How can a small helical protein cover exposed hydrophobic side chains while also satisfying the charges around them? That is the problem posed by this site on the bromodomain of transcription initiation factor TFIID subunit 1 from rice (Oryza sativa subsp. japonica), where phenylalanine and leucine lie among basic and acidic residues on helices and loops.

The target sequence is: KRHRGGEVELSNILEKIVDHLRTMSCSFLFRKPVTKKEAPDYFDIIERPMDLGTIRDKVRKMEYKNREDFRHDVAQIALNAHTYNLNRHPHIPPLADELLELCDYLLEES

The starting design, a minibinder of 87 residues, is: QQEEEAEEDLELGLTPLPKAFYDLFEARLAQAEEENGFADEVEREEAAAEIYASQIIDFMRENGFDPEDDDIFDFYLARFRRVMLAQ

Co-folded model of the target and the binder:
């Protein structure tokens, strides 16, 4: 599939951002999809799973048309963390919030 | 649980994380808590994640892996996620 120069430039920017996010300690629980072995009921509760690995794949496939669509997926990680962990692991949602805050900072700086 | 993890590591052709890895991790986390104190569980979790990730990088270097290899890093990092979720 043929891609325009603006789409390639955006994807390069977003890849740098997602790669940066993946190095942060607050991101370590969100680098890969939650598996059924880890959380058997996860897919009963979470309608739209999301993780930084999936986001990185979407960036590399040039699936994001703008920064807002990218941010939307990062925000989904935080929403899922809050939804699933409200009565389970109360320290996990704040880590996802920190990830989203860093994402916003990096998007602003780009 | 350690035996299951070792079997998975061997099946994928990766060196298992030894008991000494986990002993060092616990010691480093305990030392960090003694030196700095943690205000809450979020701060403790971030410190634990940083220590664990640093130890994975060291382990990868010691065993001849490229410390930039995301697949190998994520493979070993999955053990951390299981520990945290199991409580």
């Amino acid at each position: 599939k043929r891609h325009r120069g603006g789409e390639v430039e955006l994807s390069n920017i977003l890849e740098k951002i997602v790669d940066h996010l993946r190095t942060m300690s607050c991101s370590f629980l969100f680098r890969k999809p939650v598996t059924k072995k880890e959380a058997p009921d996860y897919f009963d509760i979470i309608e739209r799973p999301m993780d930084l690995g999936t986001i990185r794949d979407k960036v590399r496939k040039m699936e994001y048309k703008n920064r807002e669509d990218f941010r939307h997926d990062v925000a989904q990680i935080a929403l899922n963390a809050h939804t699933y962990n409200l009565n389970r692991h109360p320290h996990i949602p704040p880590l996802a919030d920190e990830l989203l805050e860093l994402c916003d900072y990096l998007l602003e700086e780009s | 649980q350690q035996e299951e993890e070792a079997e998975e590591d061997l099946e994928l052709g990766l060196t298992p994380l030894p008991k000494a890895f986990y002993d060092l991790f616990e010691a480093r986390l305990a030392q960090a808590e003694e030196e700095n104190g943690f205000a809450d569980e979020v701060e403790r979790e971030e410190a634990a994640a940083e220590i664990y990730a640093s130890q994975i990088i060291d382990f990868m270097r010691e065993n001849g892996f490229d410390p930039e290899d995301d697949d190998i890093f994520d493979f070993y990092l999955a053990r951390f996620r299981r520990v945290m979720l199991a409580q």

All structures and binding effects described here are computed, and only experiments could confirm them.

The binder meets the site mainly with two helices. Helix 3 lies against the target's Ser25, Phe28, His91, Pro94 and Leu95, while helix 4 runs past its Arg22, Arg56, Phe28 and the loop from Leu29 to Glu38. Each mutant is made from the running best, initially the starting design, and compared with it.

What happens when D74E lengthens an acidic side chain on helix 4? Predicted binding is greatly reduced. The binder's Asp74 forms salt bridges with the target's Arg22 and Arg31 and rests against Lys32, whereas the mutant cannot be placed reliably on the target. Since the charge is conserved, the extra methylene is the likely difficulty. The starting design remains the running best.

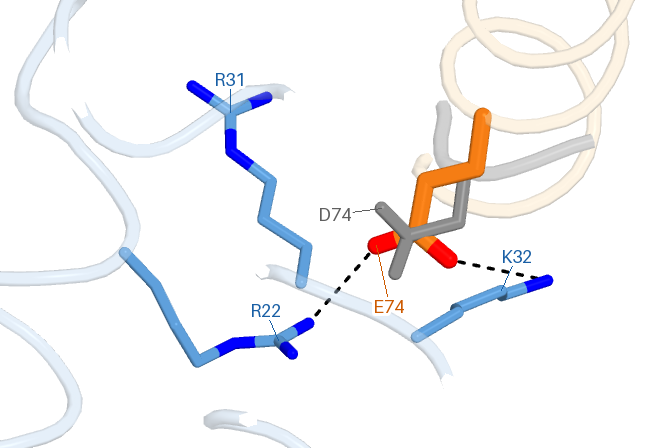
D74E beside target Arg22, Arg31 and Lys32, with the old side chain in gray, the new one in orange and target residues in blue. These views use one predicted model apiece and draw its polar contacts as dashes; only those that persist from model to model count as bonds in the text.

How does the design respond to E46K, a charge reversal on helix 3? The modelled interface improves. The binder's Glu46 touches the target's Leu95 but puts a negative charge near Glu98. Lys46 keeps the leucine contact and forms a salt bridge with Glu98, and binder Val42 now reaches Leu95 too. Turning repulsion into attraction probably explains the gain, and this mutant becomes the running best.

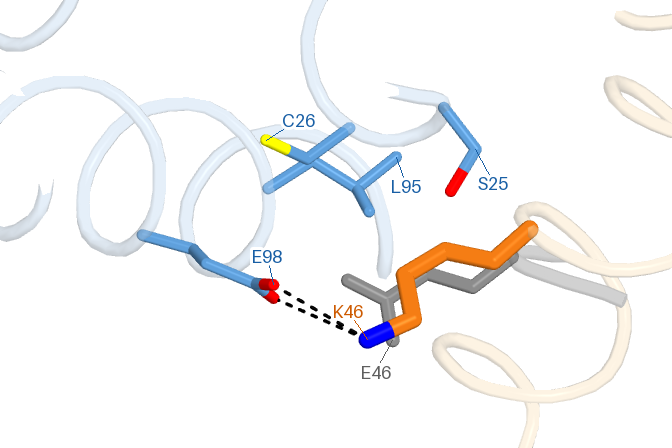
E46K with target Ser25, Cys26, Leu95 and Glu98.

Does it matter if N36E adds a negative charge to helix 2? Predicted binding is essentially unchanged. Neither asparagine nor glutamate makes a lasting contact with the target from here, so the new charge has no evident partner. The swap is not kept.

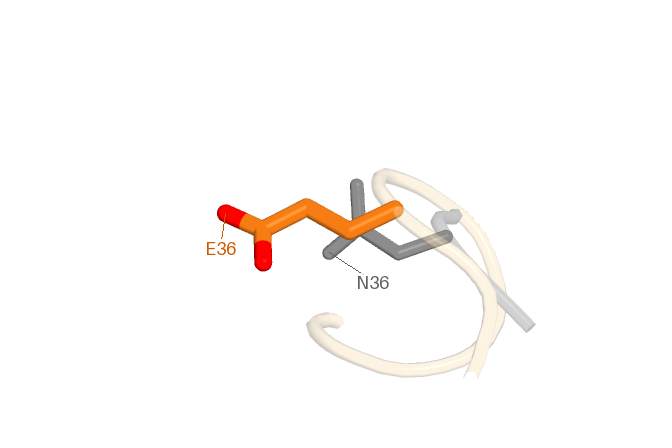
N36E, with no target residue near enough to be drawn.

What follows from E8Y, which puts an aromatic ring on helix 1? The mutant is computed to bind about as well as the running best. The binder's Glu8 has a salt bridge to the target's Lys37, and Tyr8 finds nothing steady to replace it. That bridge seems to contribute little, as is common for ion pairs exposed to water. Glu8 stays.

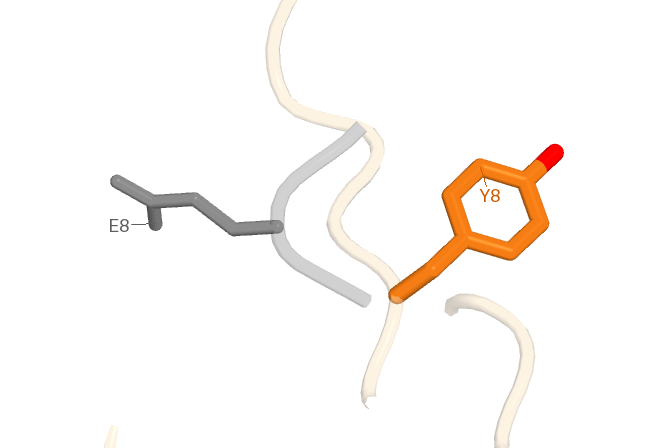
E8Y, with the old binder laid onto the new pose and no target residue close enough to show.

Suppose L85N replaces a leucine late in helix 4 with a small amide: what is the effect? The modelled interface deteriorates severely. Binder Leu85 lies against the target's His89 and hydrogen-bonds to it through the backbone, but with Asn85 no dependable binding arrangement emerges. Asparagine has the same backbone groups, which points to lost nonpolar packing or a less stable helix end. Leucine is retained.

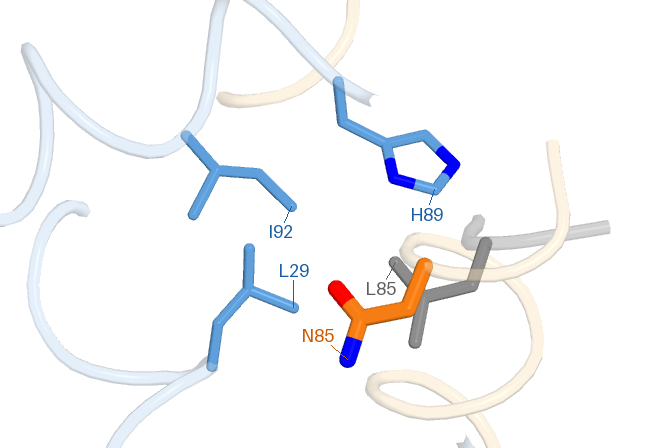
L85N laid onto the earlier design's pose, near target Leu29, His89 and Ile92.

What does R82K, an exchange of basic residues on helix 4, do? It leaves predicted binding about the same. The binder's Arg82 sits near the similarly charged Lys37 of the target, while Lys82 has no persistent contact. Any repulsion relieved is apparently minor, and the running best stands.

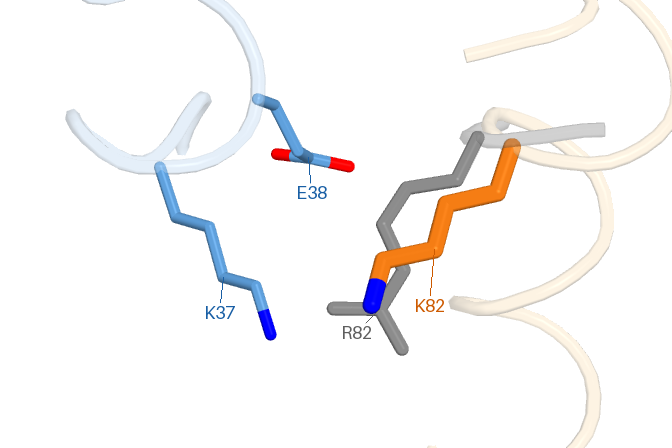
R82K with target Lys37 and Glu38.

And what of R81H, one position earlier? This swap is computed to be strongly unfavorable. Binder Arg81 hydrogen-bonds to the target backbone at Leu29, Lys32 and Pro33, leans on Leu29 and pairs with Glu38. The histidine mutant has no convincing docked position. Shorter and mostly neutral, histidine presumably cannot reproduce a network built on arginine's reach and its array of hydrogen-bond donors, so Arg81 stays.

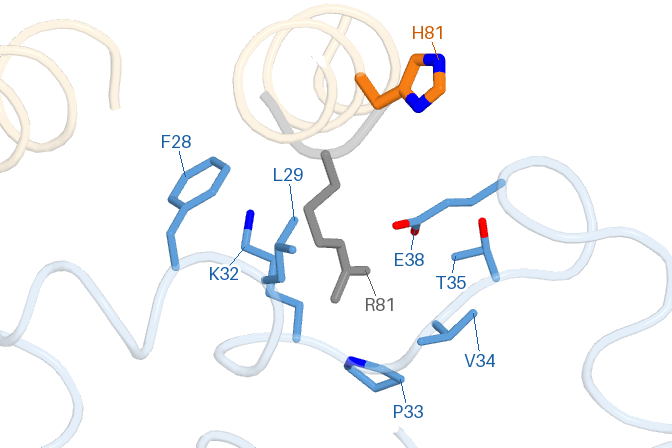
R81H among target Phe28, Leu29, Lys32, Pro33, Val34, Thr35 and Glu38.

How does E8I+A78N, which alters helices 1 and 4 together, compare? The pair is computed to be roughly neutral. Ile8 gives up the salt bridge to the target's Lys37, as tyrosine does. At binder position 78, alanine only grazes the target's Glu38 and asparagine only grazes Lys32. Both changes look peripheral, though offsetting effects cannot be excluded, and neither is carried forward.

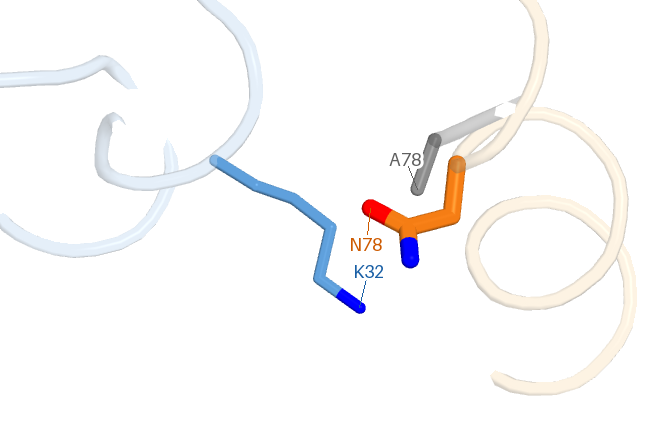
The A78N swap next to target Lys32.

What is the result of E45I, which trades an acid on helix 3 for a branched hydrocarbon? Predicted binding is improved. The binder's Glu45 hydrogen-bonds to the target's His91 and touches His91 and Leu95, whereas Ile45 keeps only the Leu95 contact. Binder Glu43 also comes near the like charge of target Glu98, so the contacts alone do not explain the gain. Plausibly, isoleucine covers the leucine without the cost of stripping water from a carboxylate. The running best now carries E46K+E45I.

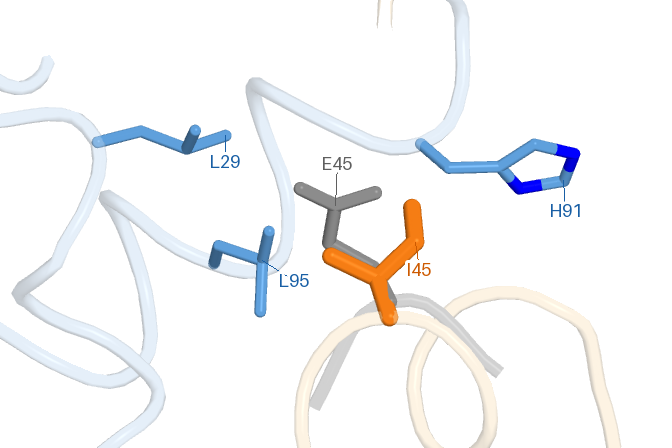
E45I with target Leu29, His91 and Leu95.

How does D74E fare in this new background? The modelled interface deteriorates, though less drastically than in the starting design. Glu74 still forms salt bridges with the target's Arg22 and Arg31, but the contact with Lys32 goes, and binder Phe73 loses its contact with Arg31. Binder Glu43 also leaves the vicinity of target Glu98. The longer acid may preserve the ion pairs at the expense of nearby packing. Asp74 is kept.

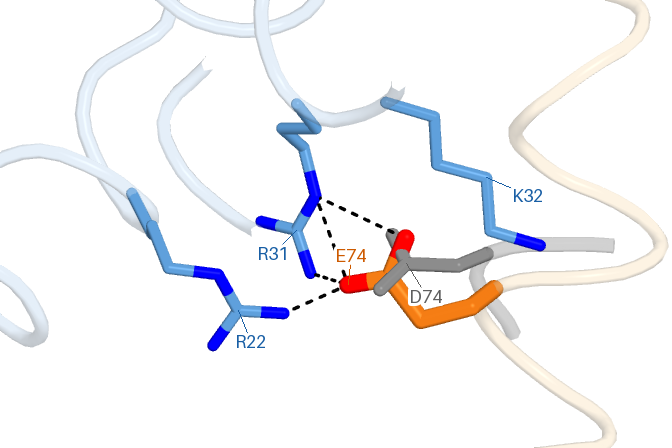
D74E in the E46K+E45I background, with target Arg22, Arg31 and Lys32.

What comes of enlarging the neighboring aromatic residue with F73W? Predicted binding is reduced. The binder's Phe73 rests on the target's Arg31, and Trp73 touches Phe28 as well as Arg31. Nothing in these contacts accounts for the loss, although the larger ring might fit less comfortably. Touching more of the target need not help, and the swap is dropped.

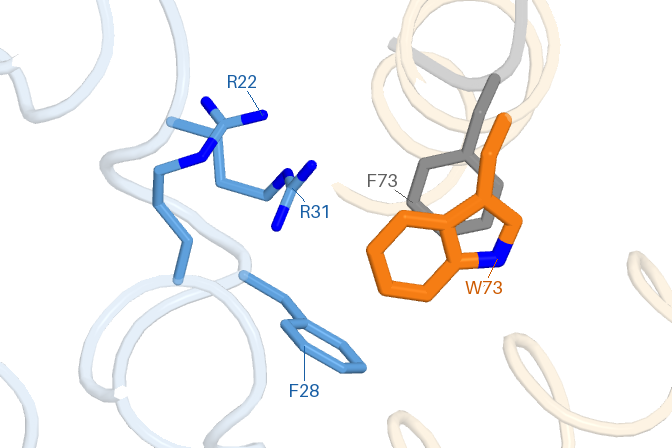
F73W with target Arg22, Phe28 and Arg31.

What if tryptophan goes one turn further along helix 4, as L77W? The result is computed to be highly unfavorable. Binder Leu77 fits against the target's Phe28 and Arg31. Trp77 stays on Phe28 and hydrogen-bonds to its backbone, but leaves Arg31. On helix 3, Ile45 shifts from target Leu95 to His91, and Lys46 loses target Cys26. These distant changes suggest that the bulky indole displaces the binder, and Leu77 remains.

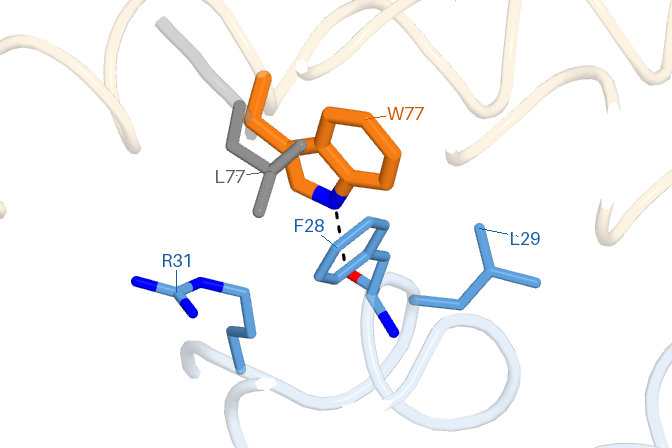
L77W with target Phe28, Leu29 and Arg31.

Where does E41D+R81F, a shorter acid on helix 3 and an aromatic ring on helix 4, leave the design? Predicted binding falls sharply. In the running best, Glu41 touches the target's His91, while Arg81 engages the loop backbone, Leu29, Val34 and Glu38. The mutant yields no trustworthy complex and is set aside. Phenylalanine can supply neither arginine's hydrogen bonds nor its charge, making it the likelier cause in view of R81H, but the share due to E41D is unknown.

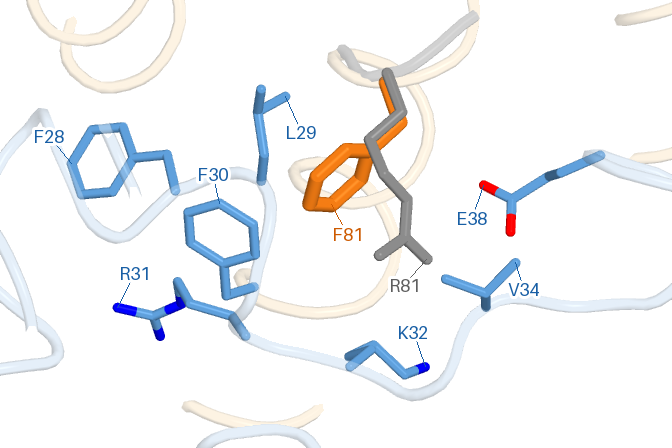
R81F laid onto the earlier design's pose, with target Phe28 through Lys32, Val34 and Glu38.

How does the combination E41N+L77W behave? The modelled interface deteriorates markedly. Asn41 lacks the contact that Glu41 makes with the target's His91, and Trp77 again exchanges Arg31 packing for a hydrogen bond to the Phe28 backbone. Binder Val42 and Ile45 both leave target Leu95, and new contacts, including those from binder Leu85 to target Glu38 and His89, evidently do not compensate. L77W alone produces a large loss, so little can be concluded about E41N. Neither swap is adopted.

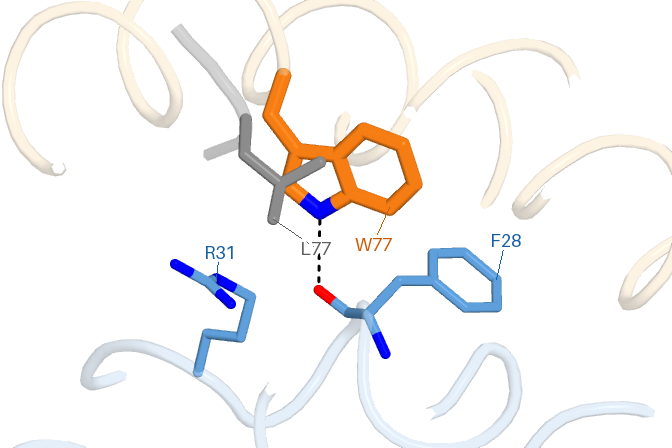
The L77W swap of E41N+L77W, with target Phe28 and Arg31.

What happens when D70E lengthens a different aspartate on helix 4? Predicted binding is about unchanged. Binder Asp70 pairs with the target's Arg22, Arg31 and Arg56, and Glu70 retains Arg22 and Arg56. The bridge to Arg31 may be dispensable because binder Asp74 also serves that arginine. Position 70 thus tolerates extra length better than position 74, but the running best keeps its aspartate.

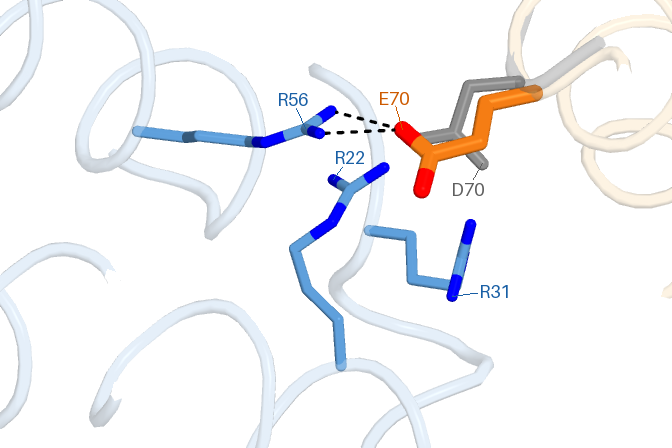
D70E with target Arg22, Arg31 and Arg56.

What is the effect of K46Q, which places a neutral amide on helix 3? Predicted binding is much reduced. The binder's Lys46 lies along the target's Ser25, Cys26, Leu95 and Glu98, forming a salt bridge with the last. Gln46 keeps Leu95 and a hydrogen bond to Glu98, while binder Ile45 slips from Leu95 to His91. With both glutamate and glutamine faring worse than lysine, this position appears to want positive charge on a long side chain. Lys46 stays.

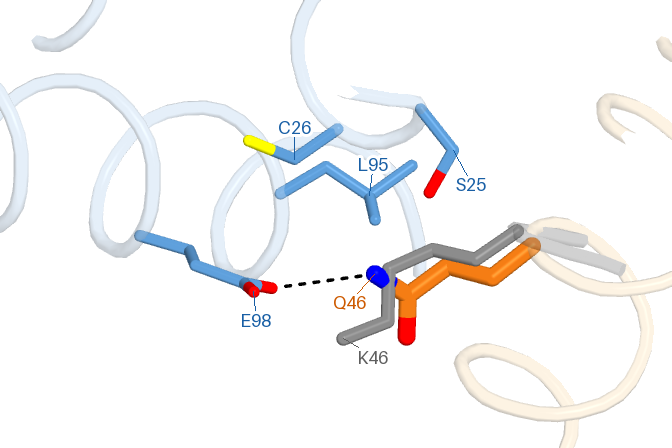
K46Q with target Ser25, Cys26, Leu95 and Glu98.

What does A49G+F75H do, removing a methyl group from helix 3 and making a ring on helix 4 more polar? The pair is computed to be favorable. Ala49 sits against the target's Phe28, which Gly49 scarcely reaches; Phe75 brushes the target's Lys32, and His75 has no stable contact. Elsewhere, binder Phe80 gains packing with Phe28 and binder Lys46 gains a backbone hydrogen bond to target Ser25, which binder Glu50 no longer touches. Losing the methyl may let the helices settle differently around Phe28, but neither swap is tested alone. Both enter the running best.

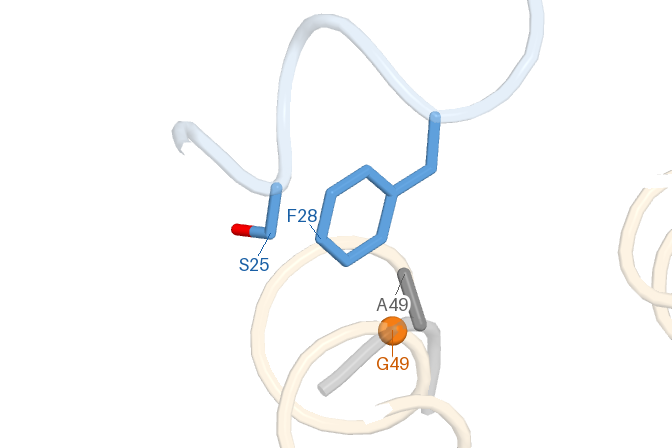
The A49G swap with target Ser25 and Phe28.

How does the design take D74K+L77K, which puts two lysines on helix 4? The modelled interface deteriorates drastically. Binder Asp74 pairs with the target's Arg22 and Arg31, and Leu77 covers Phe28 and Arg31, but the mutant cannot be positioned with any certainty. Lys74 would probably repel the arginines, and Lys77 would bring charge to a nonpolar contact, though their effects cannot be separated. Both are discarded.

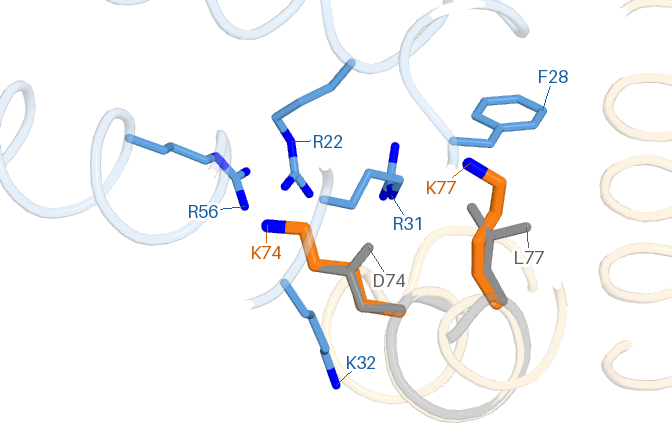
D74K+L77K laid onto the earlier design's pose, with target Arg22, Phe28, Arg31, Lys32 and Arg56.

The best design of the series is therefore E45I+E46K+A49G+F75H, with a confidently modelled interface and predicted binding far better than that of the start.

Its sequence is: QQEEEAEEDLELGLTPLPKAFYDLFEARLAQAEEENGFADEVERIKAAGEIYASQIIDFMRENGFDPEDDDIFDHYLARFRRVMLAQ

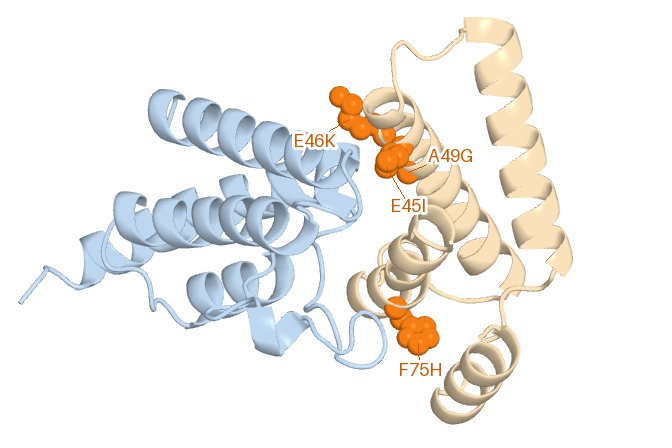
The whole final complex, with the target in pale blue, the binder in pale orange and side chains that differ from the start as orange spheres.

Against this target, the predictions favor a helix 4 that combines well-placed charges with moderately sized hydrophobic groups. Binder Arg81 ties into the target's loop backbone and Glu38. Acids face the target's arginines, with aspartate preferred at position 74 and either acid accepted at 70. Binder Phe73 and Leu77 cover the target's Arg31 and Phe28, Phe80 adjoins Phe28 and Leu29, and Leu85 meets His89 and Ile92.

On helix 3, they favor a nonpolar Ile45 against the target's Leu95 and a long, positive Lys46 beside its Glu98. Glycine at binder position 49 is supported only in company with His75, and the swaps tried at 8, 36, 78 and 82 make little computed difference. The predictions argue against tryptophan at 73 or 77, an acid or amide at 46, histidine or probably phenylalanine at 81, asparagine at 85, and paired lysines facing the target's arginines.